Refining a nanobody against a bacterial carrier domain

The starting design was a 118-residue nanobody, modelled against a largely helical face of a bacterial carrier domain-containing protein. All structures and binding effects described here were computed, not measured. Residues are numbered sequentially along each chain.

Target: MELTKKLALLEETLDTDEGALNPETVLDDMESWDSLAMLSLIAMLDEEFGKTISGKELKSLKTVADILGYME

Starting nanobody: QVQLQESGGGLVQPGGSLRLSCAASGSILSKYLVGWYRQVPGKERELVATIYGETITYFADSARGRFTISRGNAKNTVYLQMNNLKPEDTAVYYCWSRSYRRRSASTWGQGTQVTVSS

Co-folded model of the target and the binder:
């Protein structure tokens, strides 16, 4: 999946504006980075990529690039 | 397209327990985030608990350790087990659901009153 498509899927999952995310975006700086966003991310990674991420792993992520590493 | 119906609310003494149920129309609960918010009059709704799949859960700090969330056998019902209830748990409890994919596509139940009073 191309980077632009991964970013669009993340924007939909995290409920951000189109074009709001790039690989350098810091998750903790996002107003929308809350517990619901984290569960939405877990659901997306499972459904779209077959990846399982623990809550501990999720909390260790710092940037959008960290999430992109799971979207393979 | 999903419709949600809560049940199980009521009056309970402090220290008591209640089990709320949320029944969903359709076959979609296993693919959706499902959970509970509560609202005290004059305040914003606050997240209580959420479940995805069968085992992936989140709880607000106020609920952690006292509440559990689970699915029913048919996967179209979600339960909130509330133990050791306190007067500050008094609120209208709403079931809600959404797809991870759809912005602003949350579905809400009508709410069920929980009252904890001596």
């Amino acid at each position: 999946m191309e980077l632009t498509k991964k970013l669009a899927l993340l924007e939909e999952t995290l409920d951000t504006d189109e074009g709001a995310l790039n690989p350098e975006t810091v998750l903790d700086d996002m107003e929308s980075w809350d517990s619901l966003a984290m569960l939405s991310l877990i659901a997306m990674l499972d459904e779209e990529f077959g990846k399982t991420i623990s809550g501990k792993e999720l909390k260790s992520l710092k940037t959008v690039a960290d999430i992109l590493g799971y979207m393979e | 397209q999903v419709q949600l119906q809560e049940s199980g609310g009521g009056l309970v003494q402090p220290g008591g327990s209640l089990r709320l149920s949320c029944a969903a129309s359709g076959s979609i609960l296993s693919k959706y985030l499902v959970g509970w918010y509560r609202q005290v009059p004059g305040k914003e709704r606050e997240l209580v608990a959420t479940i995805y799949g069968e085992t992936i859960t989140y709880f607000a700090d106020s609920a952690r350790g006292r509440f559990t969330i689970s699915r029913g056998n048919a996967k179209n019902t979600v339960y909130l087990q509330m133990n050791n209830l306190k007067p500050e748990d008094t609120a209208v409890y709403y079931c809600w659901s959404r797809s991870y994919r759809r912005r602003s596509a949350s579905t809400w139940g009508q709410g069920t009153q929980v009252t904890v009073s001596s």

The site had a hydrophobic centre and acidic edges. The nanobody's L33, T50 and Y58 gathered around target L39, while its Y52 hydrogen-bonded to target D46 and E47. In the CDR3 loop, R98 hydrogen-bonded to target S40, Y100 lay across target A43 and M44, and R101 formed salt bridges with target E12 and E48.

For the first candidate, R101D with R102K, binding was expected to be about on par with the starting design's. D101 replaced two salt bridges with a negative charge near target E12, while K102 gained a backbone hydrogen bond to that residue and contact with target D15. These effects may have cancelled, and neither mutation was kept.

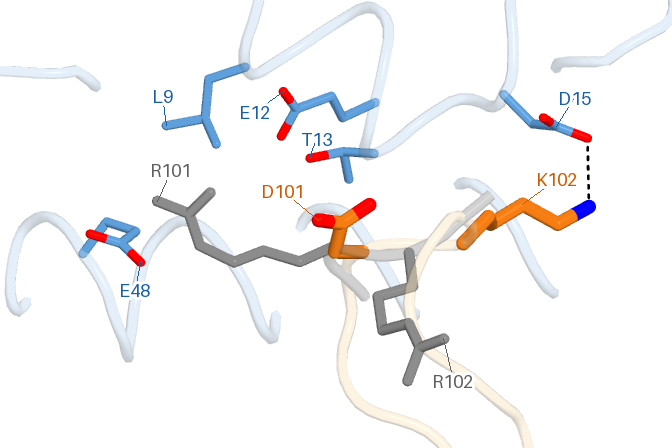
R101D and R102K near target E12, D15 and E48, with old side chains gray, new ones orange and target residues blue. In every panel, a dashed line is a polar contact in that particular model; the description keeps to bonds found in a majority of the models.

Against the starting design, S99H with R101S won on predicted affinity. Position 99 made no lasting contact before or after. S101 gave up the salt bridges but hydrogen-bonded to both the backbone and side chain of target E12, suggesting that a small polar residue sufficed there. Both mutations were carried forward.

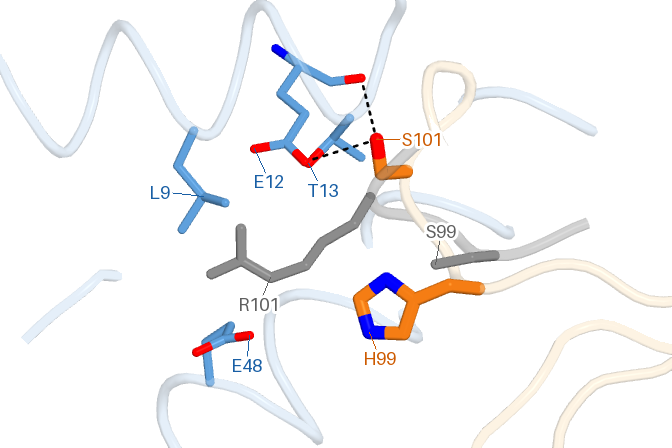
S99H and R101S with target L9, E12, T13 and E48.

Once Y100L and R103N were made, the modelled interaction was severely undermined. Y100 had spanned the centre and hydrogen-bonded to target E48, and R103 had formed a salt bridge with target D15. Either loss could have mattered, but the candidate could not be placed reliably and was dropped.

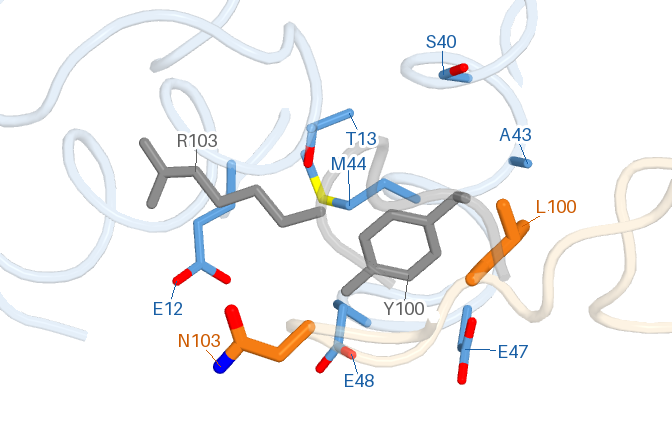
Y100L and R103N with target E12, M44 and E48.

The computed effect of T50E on binding was negative. The threonine had rested on target L39, and a charge beside that leucine would probably be costly to bury. No dependable pose emerged to confirm this, and T50 stayed.

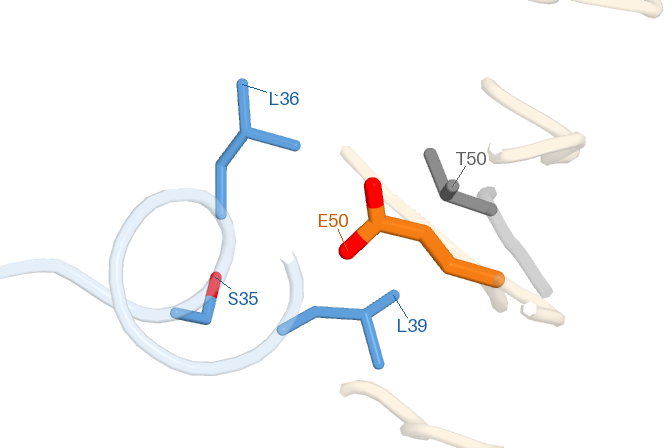
T50E with target S35, L36 and L39.

With G53K, binding was expected to be stronger than that of the best design so far. Glycine had made no persistent contact, whereas lysine formed salt bridges with target D46 and E47. A long, positive side chain plausibly suited this acidic edge, and it was adopted.

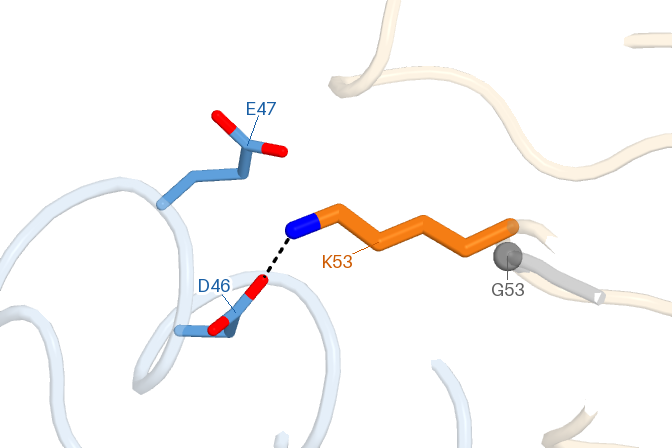
G53K with target D46 and E47.

Against that new design, T50Y lost on predicted affinity. The tyrosine kept the contact with target L39 and also reached L36, so the contacts did not explain the loss. The candidate was set aside.

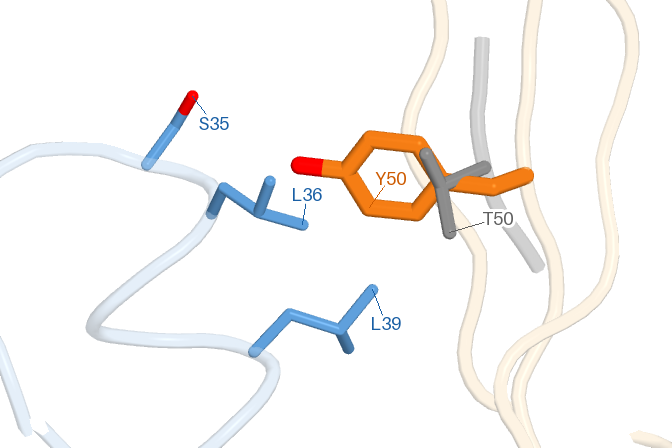
T50Y with target S35, L36 and L39.

When Y52F, Y100M and R102Y were combined, the predicted interaction was greatly weakened, and no credible pose was found. The mutations removed a hydroxyl suited to target D46 and E47, the ring over target M44, and a salt bridge that R102 had by then formed with target D34. Their separate costs were unknown, and none was kept.

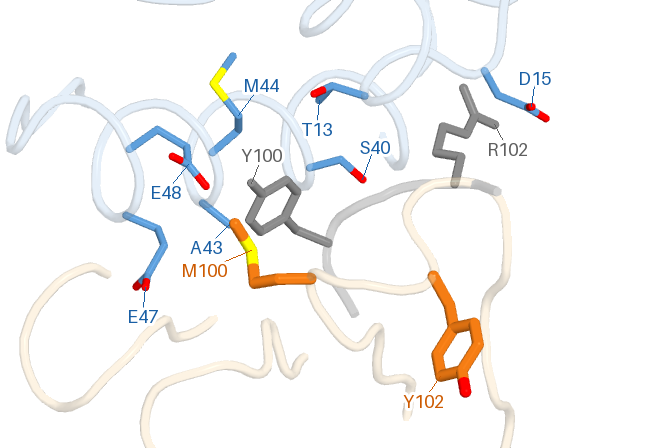
Y100M and R102Y with target T13, D15, M44 and E48.

For K53G, H99S and S101L together, the computed outcome was strongly negative for binding. Restoring glycine erased the salt bridges to target D46 and E47, and L101 touched target E12 without serine's hydrogen bond. Position 99 still had no steady partner. The lost polar contacts were a likely cause, and the best design so far stood.

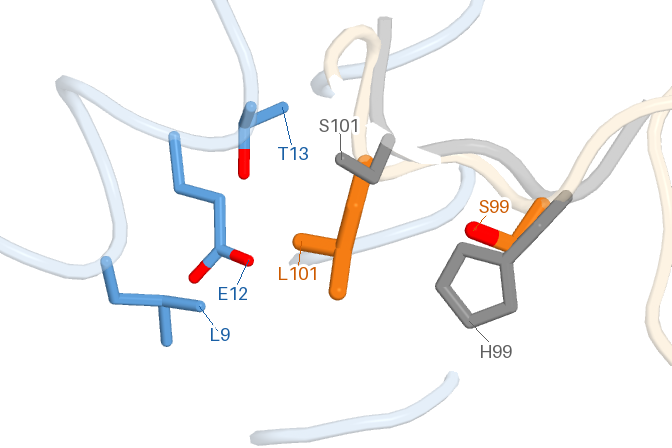
H99S and S101L with target L9, E12 and T13.

The candidate carrying T50Y, Y100W and R102S was expected to bind more strongly than the best design so far. W100 lost tyrosine's hydrogen bonds, but its larger ring system extended to target L9 and E12. S102 exchanged arginine's contacts, including the bridge to target D34, for hydrogen bonds with target E12 and D15. Y50 again covered target L36 and L39. Since T50Y alone had been unfavorable, the gain presumably came from the CDR3 changes or from the combination. All three were carried forward.

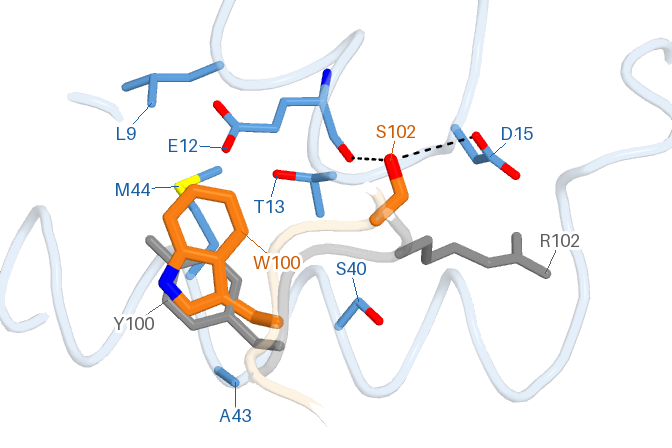
Y100W and R102S with target L9, E12, D15 and M44.

Against this design, I51G with Y58L roughly tied on predicted affinity. Position 51 only grazed target L39 either way, while L58 kept the contact with target S35 and added L39. An aromatic ring seemed dispensable at 58, but the pair was not adopted.

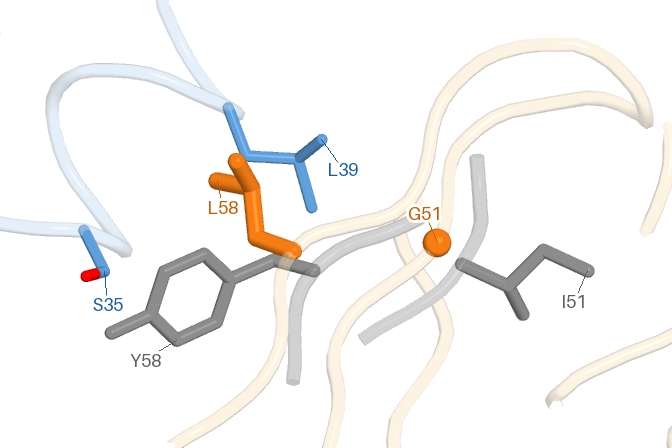
I51G and Y58L with target S35 and L39.

Once R98V was made, the modelled interaction became far weaker. Arginine had lain against target L36 and hydrogen-bonded to S40, whereas the short, nonpolar valine scarcely reached the target. The nanobody also shifted, suggesting that R98 helped to set its orientation. The arginine stayed.

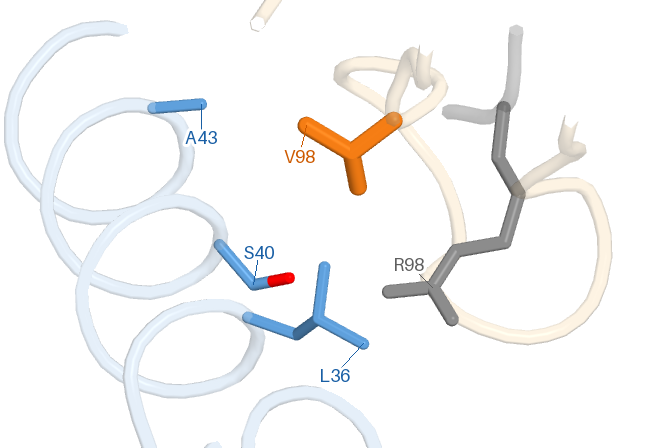
R98V with target L36, S40 and A43.

The computed effect of S102N on binding was sharply negative. Asparagine kept most of serine's contacts but lost the side-chain hydrogen bond to the backbone of target E12. The nanobody's Y52 also lost contact with target L39, and its R103 a hydrogen bond to target T16. The larger side chain may have fitted poorly, although these modest changes hardly explained so large a drop. Serine was retained.

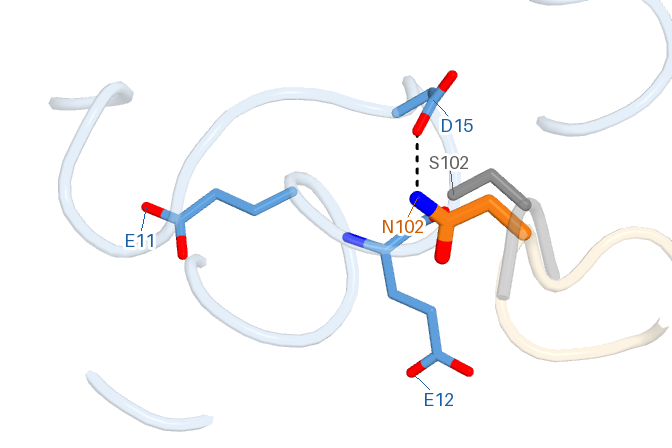
S102N with target E11, E12 and D15.

For W100L, binding was expected to be far weaker than that of the best design so far, and the pose became uncertain. Leucine probably could not cover the surface that tryptophan had spanned, from target L9 to M44 and E48. This isolated the importance of position 100, and tryptophan stayed.

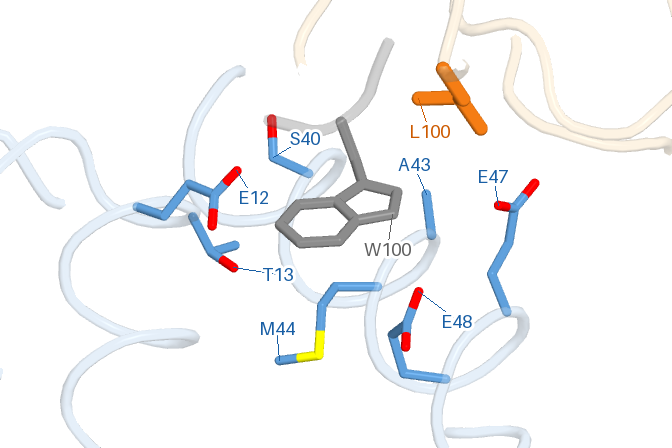
W100L laid onto the earlier design's pose, with target E12, S40, M44 and E48.

Against the best design so far, S30D with Y32L won on predicted affinity. Neither CDR1 position held a steady contact before or after, so the interface offered no direct explanation. Both mutations were kept.

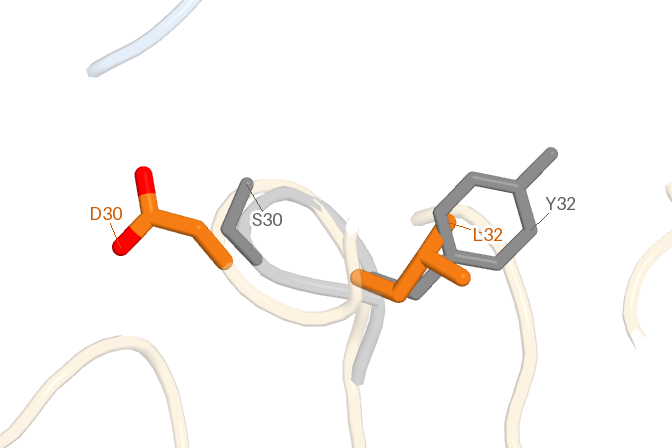
S30D and Y32L, with no target residue close enough to be drawn.

Once L33G, I56L and S101G were introduced, the predicted interaction was badly undermined, leaving no trustworthy pose. L33 had covered target L39 and S40, I56 had touched target I42, and S101 had hydrogen-bonded to target E12. The glycines removed side chains and may have loosened the loops, but no single mutation could be blamed. All were discarded.

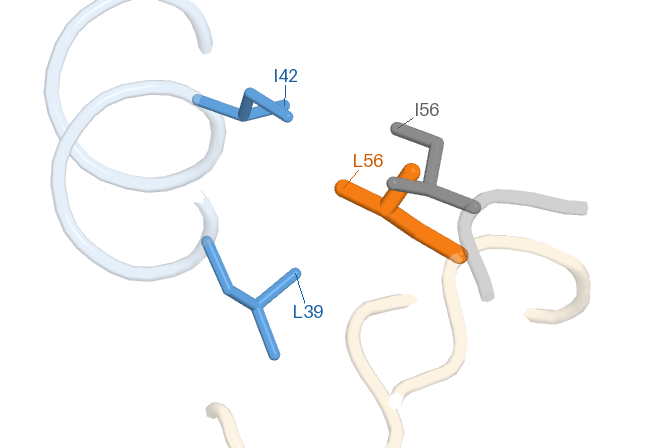
I56L with target L39 and I42.

For I51V, the computed outcome was positive for binding. Valine, like isoleucine, only brushed target L39, but its neighbours changed partners. The nanobody's Y52 and T55 took over target I42 from I56, and its T57 gained a hydrogen bond to the backbone of target S35, although S102 lost one to target D15. The smaller residue may have let CDR2 settle differently, and it was kept.

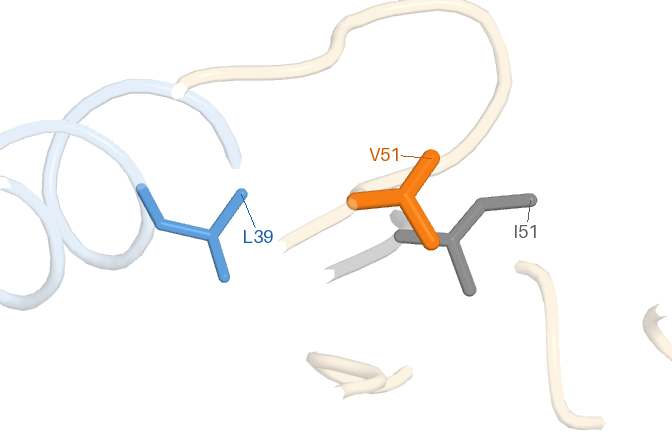
I51V with target L39.

This candidate was the best overall, with a confidently modelled interface and far better predicted binding than the starting design. It carried S30D, Y32L, T50Y, I51V, G53K, S99H, Y100W, R101S and R102S.

Final nanobody: QVQLQESGGGLVQPGGSLRLSCAASGSILDKLLVGWYRQVPGKERELVAYVYKETITYFADSARGRFTISRGNAKNTVYLQMNNLKPEDTAVYYCWSRHWSSRSASTWGQGTQVTVSS

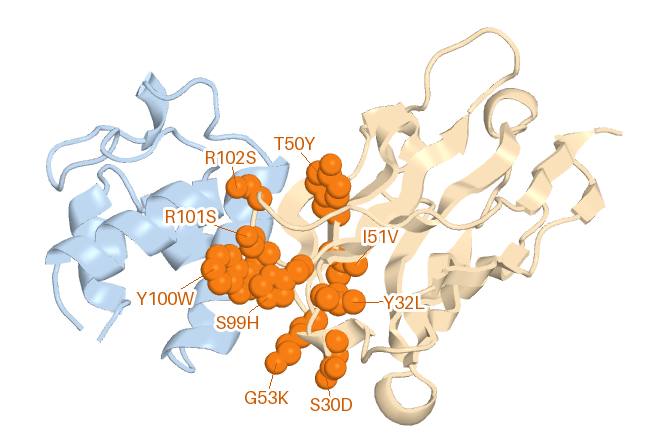
The final complex, with the target pale blue, the nanobody pale orange and the side chains that differ from the start as orange spheres.

Against this target, the predictions favored a large aromatic at binder position 100, with tryptophan spanning target L9, T13, A43 and M44. They also favored arginine at 98 to reach target S40, and lysine at 53 beside target D46. Small polar residues at 101 and 102 suited the surface around target E12, with the clearest evidence for serine at 102. The binder's L33, Y50, Y52 and W96 covered the hydrophobic patch around target L36, L39 and I42, with valine preferred at 51, though Y50 was accepted only in combination. The changes to avoid were glutamate at 50, valine at 98, leucine at 100 and asparagine at 102, each of which weakened predicted binding on its own.